# Editing a minibinder against a PD(D/E)XK endonuclease domain

The surface covered by the binder ran along an exposed β-strand of the target and onto a neighboring loop and helix, mixing hydrophobic side chains with many basic ones. The target was a PD(D/E)XK endonuclease domain-containing protein from Acidilobus sp. 7A, and the binder was a 91-residue miniprotein.

Target sequence: MEMTAARLATEYLVKMGYSVVMKYRRGPGPYDMVVSKDCERYTVEVKGRRVPKGRWDERLCMSISFTENEVQYLDSRRYRHIICIVYIGDEGQREVNCVTPDEFEKRWKRVHDVNAEREGRHVFRSRGCGREAVNLDE

Starting binder sequence: QMEIEFEINGFKLEAVLDENGVKVKESNVNRENPDEQEKYGDKTLRELKEDLLEEAKKEGDKELERKLREFFKEIFEIFKEIIEDLKKEQQ

A model of the two together, with the target as the first chain:
């Protein structure tokens, strides 16, 4: 699952004009890879979520968690960073959302999760959760 | 221990980072064929850089020398950031 999400994020970023400069092959790193575009380097964190059969329309309600080390990269004053949220549906659906930290904070909100907090994890949910009922003519 | 792969301007290098520093595992920078890689067992990143730059100077290959300096500059900058982040975790 993680390898599939990383591959999809890589394909998307390459299509958008990035090149992969570095990736971890073994061991826990503070992010998944480094890419470059226009002589600027970006660290990249990939978050993949498996979407069960029949649940594709609920994907935005799935939480995304960051460790304490990962969440520090949301500070755009300190890091040039990209977060790729990848949904992988059991029925073959795929969606890649690669965003800056500022864009992430606009589209995702921190949620309170007692169990995650006990484990030192930070949990986020898309602000779009529950908004799929918007009709095209409204 | 971390194993890290770099690819910049056609040069490839795989390195290992542990508590003793950074060592080069494999690289194609010493090969005519970019699909062939040479294994390194005990050479540091700095030692490899210096050896390759010396050879490029002897051959008068200014373009290769420039490319090698850029390649290693980016790798060193990335490792510096990684090491700084690891130090903050240990606090």
């Amino acid at each position: 699952m993680e390898m599939t999400a990383a591959r999809l994020a890589t394909e998307y970023l390459v299509k958008m004009g990035y090149s992969v400069v570095m990736k971890y092959r073994r061991g826990p790193g503070p992010y998944d890879m480094v890419v470059s575009k226009d002589c600027e380097r970006y660290t990249v964190e990939v978050k993949g979520r498996r979407v069960p059969k029949g649940r594709w329309d609920e994907r935005l309600c799935m939480s995304i968690s960051f460790t304490e080390n990962e969440v520090q990269y949301l500070d755009s004053r300190r890091y040039r960073h990209i977060i790729c949220i990848v949904y992988i549906g059991d029925e073959g659906q795929r969606e890649v959302n690669c965003v800056t930290p500022d864009e992430f904070e606009k589209r995702w909100k921190r949620v309170h999760d007692v169990n995650a907090e006990r484990e030192g994890r930070h949990v986020f949910r898309s602000r779009g959760c529950g908004r799929e009922a918007v009709n095209l003519d409204e | 221990q971390m194993e890290i792969e770099f690819e910049i301007n056609g040069f490839k290098l795989e390195a290992v980072l542990d508590e003793n520093g950074v060592k080069v595992k494999e690289s194609n920078v010493n090969r005519e064929n970019p699909d062939e890689q040479e294994k390194y067992g005990d050479k540091t990143l700095r030692e490899l850089k210096e050896d390759l730059l010396e050879e490029a100077k002897k051959e008068g290959d200014k373009e290769l020398e420039r490319k090698l300096r850029e390649f290693f500059k980016e790798i060193f900058e990335i490792f510096k950031e990684i090491i700084e982040d690891l130090k903050k975790e240990q606090q």

All structures and effects on binding described here came from a structure prediction model and are plausible estimates, not measurements.

At the start, the binder's first strand paired with the target's strand, with binder Glu3, Glu5 and Glu7 making backbone hydrogen bonds along the stretch from target Val21 to Arg26. Binder Ile4, Phe6 and Ile8 lay against target Val21, Met22 and Tyr24. The binder's second helix reached target Arg41, Asn69 and Tyr73, among others. Each design below was made by editing the running best, initially this starting binder, and was compared with it.

## 1. p.Glu7Trp

The edit p.Glu7Trp, in the binder's first strand, gave a predicted loss. Glu7 had hydrogen-bonded through its backbone to target Val21, but with tryptophan the binder could not be placed reliably. The bulky ring, or the removal of an acid facing a basic target, may have disturbed the pairing. The edit was dropped.

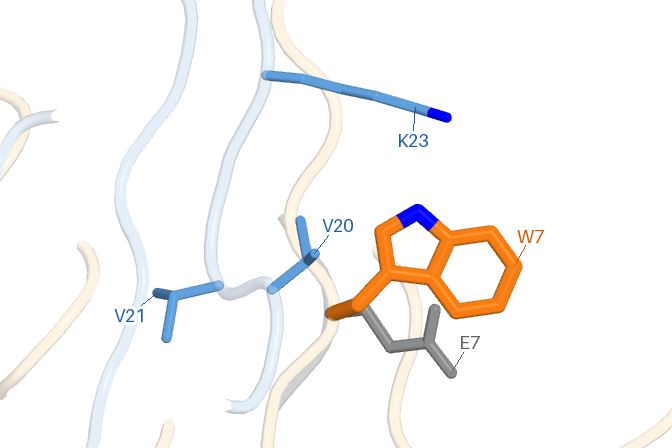
The p.Glu7Trp edit beside target Val20, Val21 and Lys23, with the old side chain gray, the new one orange and target residues blue, as in all close-ups. The close-ups each come from a single predicted structure, whose polar contacts are dashed; the discussion ignores those that don't recur across predictions.

## 2. p.Gln37Arg

In a binder loop, p.Gln37Arg was computed to be favorable, and this design became the running best. Neither glutamine nor arginine made a consistent contact with the target, so the contacts did not explain the gain.

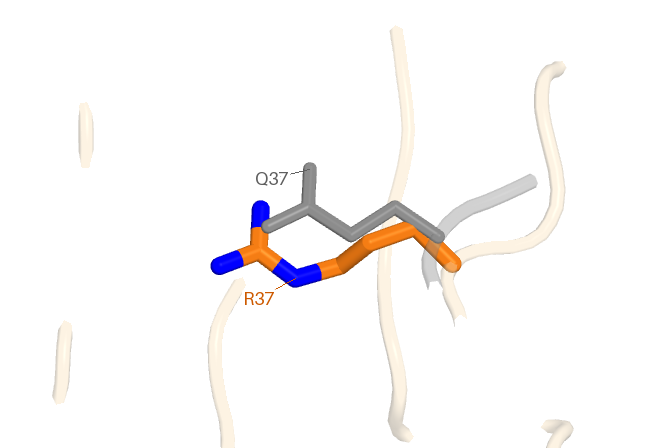
The p.Gln37Arg edit, with no target residue near enough to draw.

## 3. p.Ile78Val

Shortening a side chain in the second helix with p.Ile78Val brought a predicted loss. In the running best, Ile78 rested against target Arg41, whereas valine touched target Met22 instead. The carbon stem of an arginine offers a surface for hydrophobic packing, and valine, one carbon smaller, probably filled this space less well. Ile78 stayed.

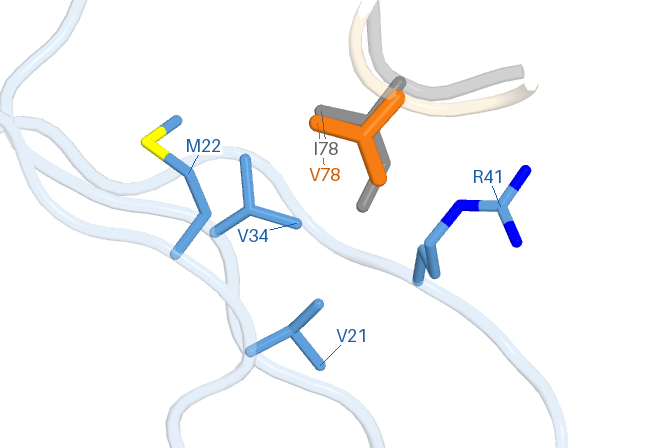
The p.Ile78Val edit with target Val21, Met22, Val34 and Arg41.

## 4. p.Glu14Val, p.Glu74Ile and p.Glu89Met

Together, p.Glu14Val in the second strand and p.Glu74Ile and p.Glu89Met in the second helix produced a predicted gain, and all three were carried forward. Glu14 and Glu74 had only grazed target Arg25 and Arg41, respectively, while Val14 and Ile74 settled against them. Met89 kept Glu89's contact with target Pro30 but gave up its contact with target Asn69 and its hydrogen bond to target Tyr73.

Elsewhere, binder Glu3 came to lie against target Arg25, binder Glu26 formed a salt bridge with that same arginine, and binder Ile78 lost touch with target Arg41. Nonpolar cover for the arginine stems may have been worth more than loosely placed acids, but no single edit could be credited.

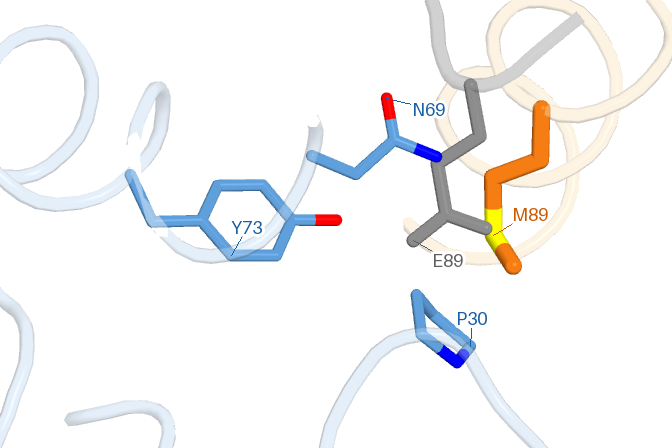
The p.Glu89Met edit with target Pro30, Asn69 and Tyr73.

## 5. p.Met2Leu

Near the start of the first strand, p.Met2Leu was computed to be neutral. Methionine had leaned on target Tyr24, and leucine met target Gly27 instead. One hydrophobic contact apparently stood in for the other, and the running best kept Met2.

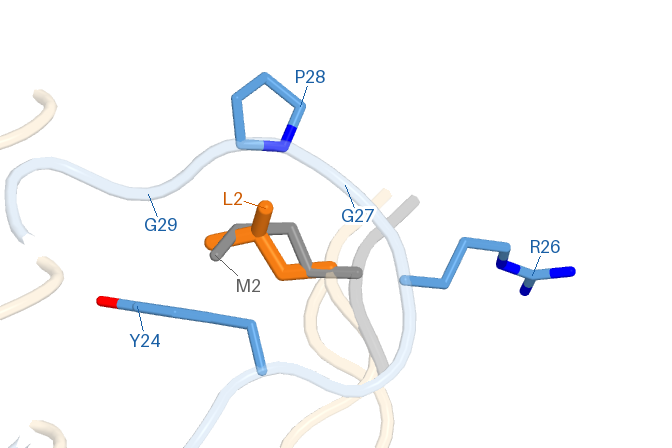
The p.Met2Leu edit with target Tyr24, Arg26, Gly27, Pro28 and Gly29.

## 6. p.Gln1Gly

Removing the first side chain with p.Gln1Gly made no appreciable predicted difference. Glutamine had only brushed target Arg26 and Gly27, and glycine still brushed Arg26. The terminal glutamine seemed to contribute little, and the edit was not adopted.

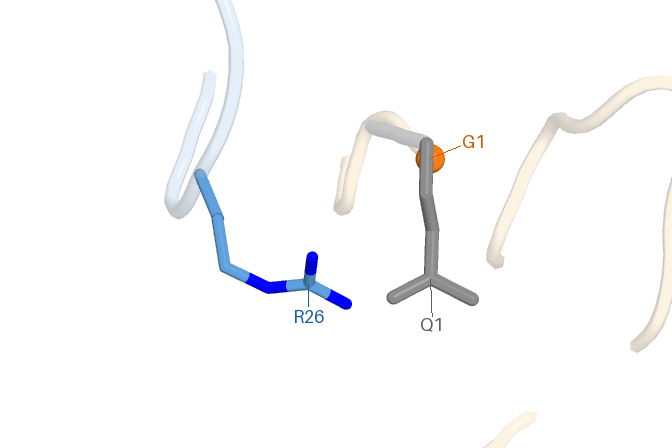
The p.Gln1Gly edit beside target Arg26.

## 7. p.Glu3His

The first-strand edit p.Glu3His was computed to be unfavorable. Histidine preserved the backbone hydrogen bonds to target Arg25 and Arg26 and still lay against Arg26, but it lost the salt bridge to Arg26 and the packing against Arg25. Farther away, the salt bridges from binder Glu81 to target Arg77 and Arg80, and from binder Asp85 to target Arg77, disappeared. Binder Lys88 also came near the like-charged target Arg78.

A mostly uncharged histidine was probably a poor substitute for an acid between two arginines. Glu3 was retained.

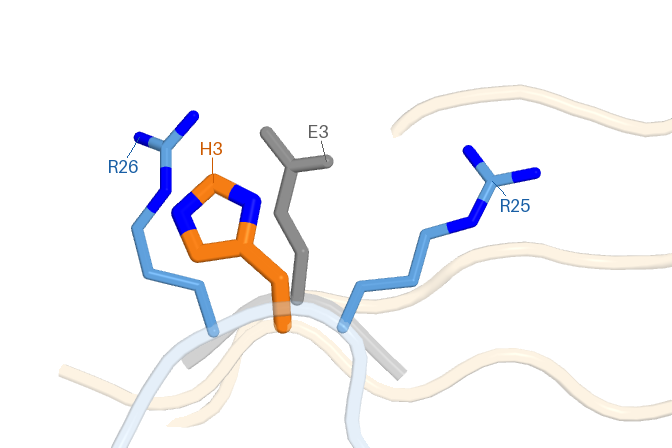
The p.Glu3His edit with target Arg25 and Arg26.

## 8. p.Glu81Val

A predicted loss followed p.Glu81Val in the second helix. Glu81 had formed salt bridges with target Arg77 and Arg80, whereas valine merely skimmed target Tyr31, and the bridge from binder Asp85 to target Arg77 also went. Unlike the glutamates at binder positions 14 and 74, this one had charged partners, which likely made it costlier to replace. The edit was discarded.

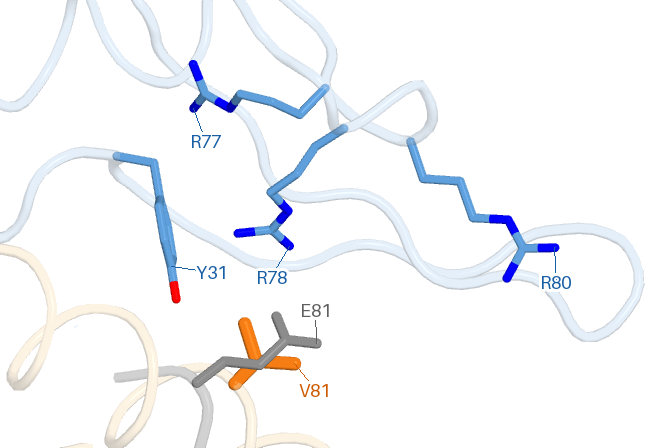
The p.Glu81Val edit with target Tyr31, Arg77, Arg78 and Arg80.

## 9. p.Phe6Tyr

Adding a hydroxyl to the first strand through p.Phe6Tyr was computed to be unfavorable, so Phe6 remained. Both rings sat against target Met22, but the salt bridges from binder Glu81 and Asp85 to the target were lost. A polar group may have fitted poorly in this hydrophobic spot and shifted the helix, although the local contact showed no change.

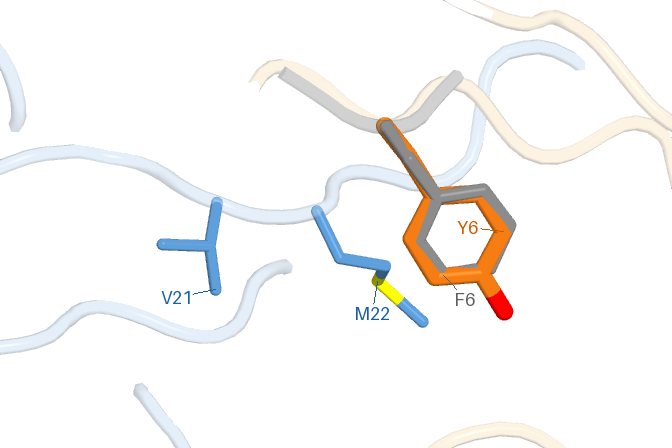
The p.Phe6Tyr edit with target Val21 and Met22.

## 10. p.Glu7Lys

Reversing a first-strand charge with p.Glu7Lys led to a predicted loss. The backbone hydrogen bond to target Val21 survived, but binder Glu81 and Asp85 again lost their salt bridges. Binder Lys12 now lay near target Arg25, and binder Lys88 near target Arg78, both repulsive pairings. Since lysine and tryptophan each removed the acid, negative charge here plausibly suited the basic target. Glu7 was kept.

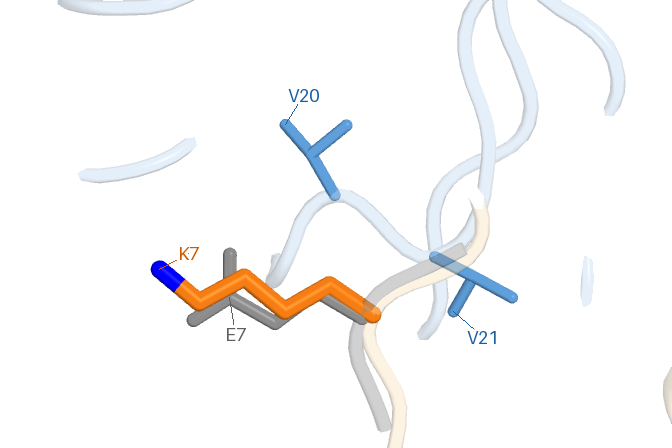
The p.Glu7Lys edit beside target Val20 and Val21.

## 11. p.Glu3Ala, p.Glu5Arg and p.Ile82Lys

Combining p.Glu3Ala and p.Glu5Arg in the first strand with p.Ile82Lys in the second helix caused a large predicted loss. Previously, Glu3 had engaged target Arg25 and Arg26, Glu5 had lain along target Lys23 and Arg25, and Ile82 had touched target Tyr24. The edited binder had no dependable position on the target.

The edits removed two acids and added two bases opposite a positive surface, one at the expense of a hydrophobic contact. Repulsion was a likely cause, but the blame could not be divided, and none was carried forward.

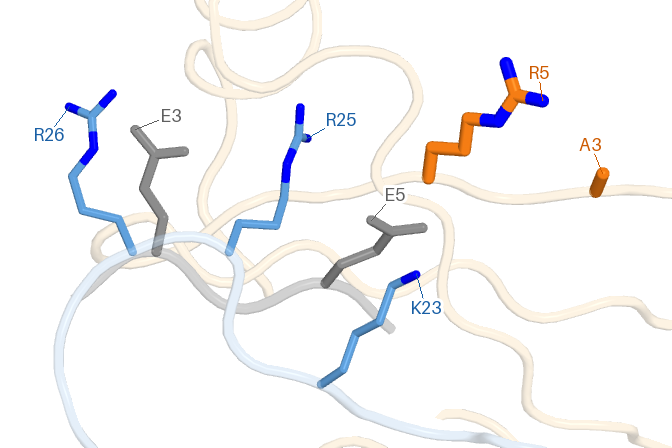
The p.Glu5Arg and p.Glu3Ala edits, laid onto the earlier design's pose, with target Lys23, Arg25 and Arg26.

## 12. p.Ile82Leu

The second-helix edit p.Ile82Leu yielded a predicted gain and made this design the running best. Isoleucine had touched target Tyr24, while leucine reached target Pro30, and binder Ile78 regained its contact with target Arg41. Binder Glu3 no longer rested on target Arg25, and binder Glu81 lost its bridge to target Arg80. Leucine branches farther from the backbone and generally suits helices better, so it may have seated this helix more snugly.

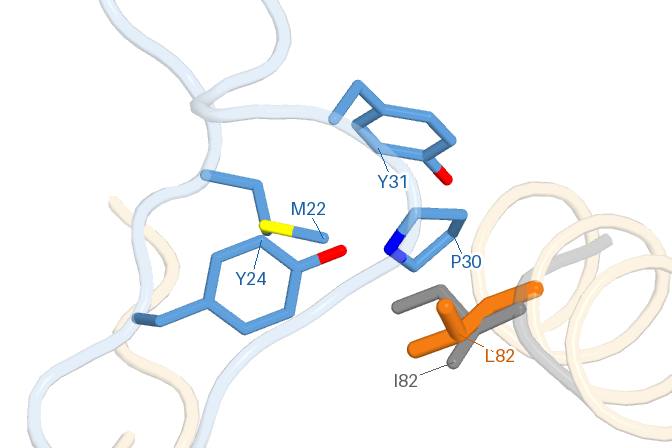
The p.Ile82Leu edit with target Met22, Tyr24, Pro30 and Tyr31.

## 13. p.Asp51Glu

In the first helix, p.Asp51Glu left predicted binding about the same. Neither acid had a lasting contact with the target, and the charge was unchanged. The edit was not taken up.

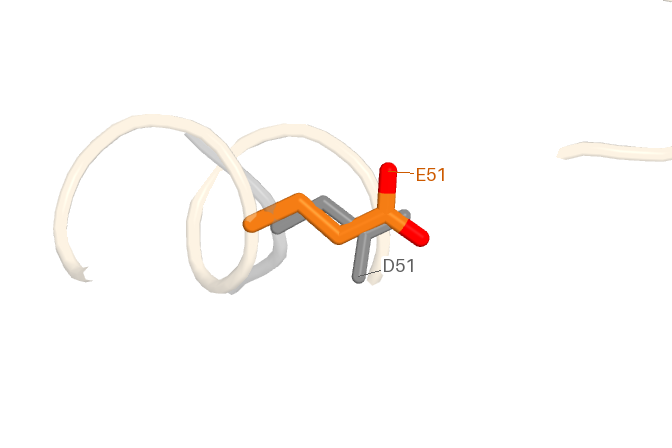
The p.Asp51Glu edit, with no target residue close enough to show.

## 14. p.Glu7Asp

Shortening a first-strand acid with p.Glu7Asp was computed to be neutral, and the running best stood. Aspartate kept the backbone hydrogen bond to target Val21. Set beside the predicted losses with tryptophan and lysine, this suggested that negative charge mattered more here than the exact length of the acid.

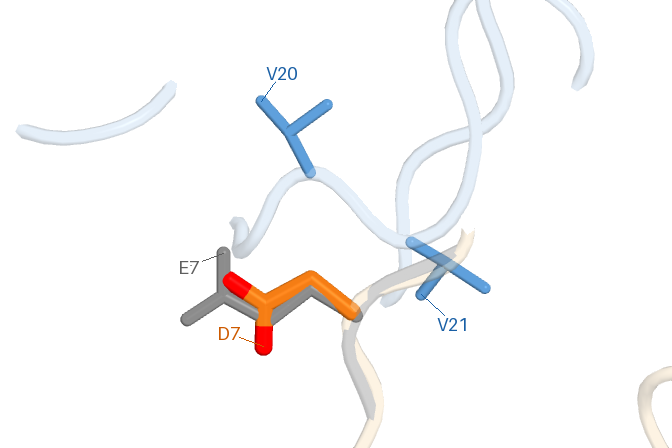
The p.Glu7Asp edit beside target Val20 and Val21.

## 15. p.Gln1Tyr

At the binder's N-terminus, p.Gln1Tyr was computed to be unfavorable and was set aside. Tyrosine lay against target Arg26, where glutamine had only grazed Arg26 and Gly27. Aromatic rings often pair well with arginine, so the contacts did not account for the loss. An added contact was no guarantee of a predicted gain.

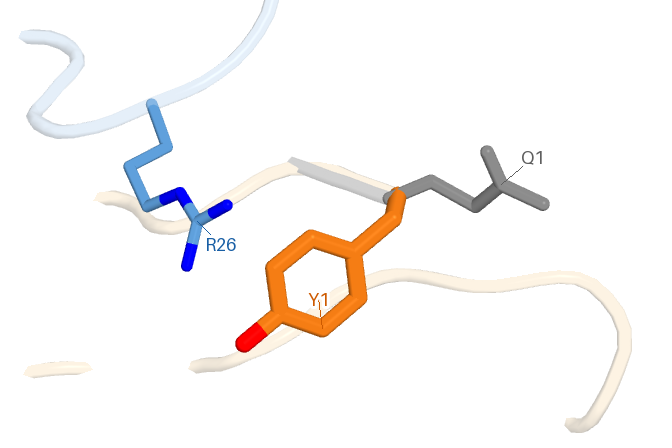
The p.Gln1Tyr edit beside target Arg26.

## 16. p.Asn33Asp

The loop edit p.Asn33Asp gave neither a predicted gain nor a loss, and Asn33 stayed. Neither residue held a contact with the target, and binder Asp85 slipped off target Pro30 without evident cost. An extra acid away from the interface seemed to offer little.

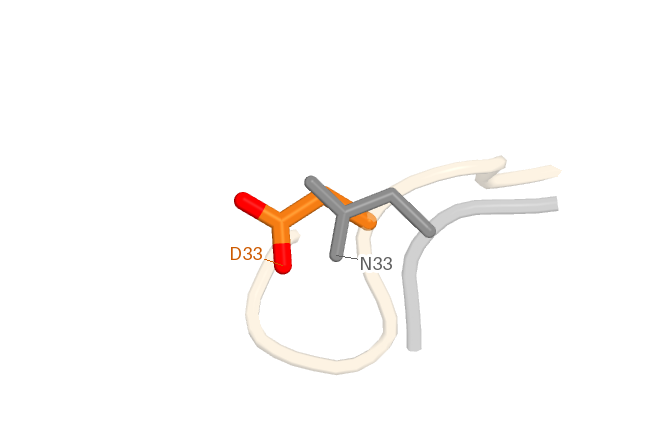
The p.Asn33Asp edit, with no target residue within drawing range.

## 17. p.Ile4Leu

Within the first strand, p.Ile4Leu was computed to be about neutral. Leucine, like isoleucine, nestled against target Met22 and Tyr24, although binder Met2 lost contact with target Tyr24 and binder Asp85 with target Pro30. The site appeared to accept either shape, and Ile4 was retained.

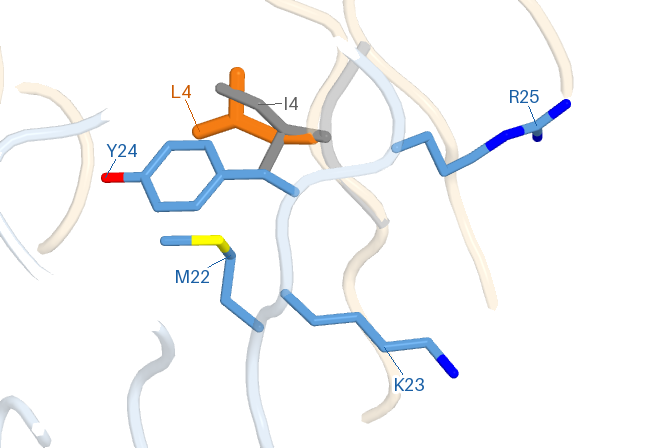
The p.Ile4Leu edit with target Met22, Lys23, Tyr24 and Arg25.

## The final binder

The overall best was design 12, which carried p.Glu14Val, p.Gln37Arg, p.Glu74Ile, p.Ile82Leu and p.Glu89Met. It showed a large predicted gain over the start, and its interface was modelled with confidence.

Final binder sequence: QMEIEFEINGFKLVAVLDENGVKVKESNVNRENPDEREKYGDKTLRELKEDLLEEAKKEGDKELERKLREFFKIIFEIFKELIEDLKKMQQ

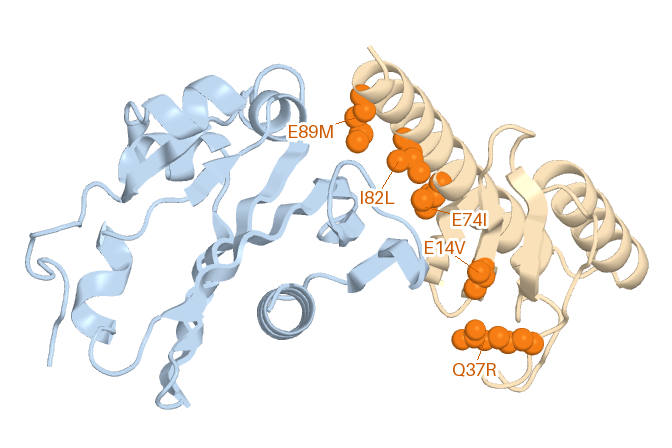
The whole final complex, with the target pale blue, the binder pale orange and side chains that differ from the start as orange spheres.

## What the target wanted from a binder

The predictions favored a strand paired with target Val21 to Arg26, held by the backbone of binder positions 3, 5 and 7. Acids suited this edge: glutamate at 3 bridged target Arg25 and Arg26 in the final model, and either glutamate or aspartate served at 7. Glu5 lay along target Lys23 and Arg25 but was never edited alone. Beside target Met22, the predictions favored isoleucine or leucine at binder position 4 and phenylalanine over tyrosine at 6.

On the second helix, they favored isoleucine at 78, against target Met22 and Arg41, and leucine at 82, against target Pro30. Binder Val14, Ile74 and Met89 added nonpolar cover for target Arg25, Arg41 and Pro30, respectively, but were supported only as a group. Binder Glu26 and Glu77 supplied salt bridges to target Arg25 and Arg41, and glutamate was preferred to valine at binder position 81.

The changes to avoid, by these predictions, were removing the acids at binder positions 3, 7 and 81, shrinking Ile78, adding a hydroxyl at 6, and placing tyrosine at 1. Positive charge on the pairing strand was also disfavored, but this did not extend to the whole binder: the loop residue Arg37 was computed to be favorable, even though it lay near target Arg25 in the final model.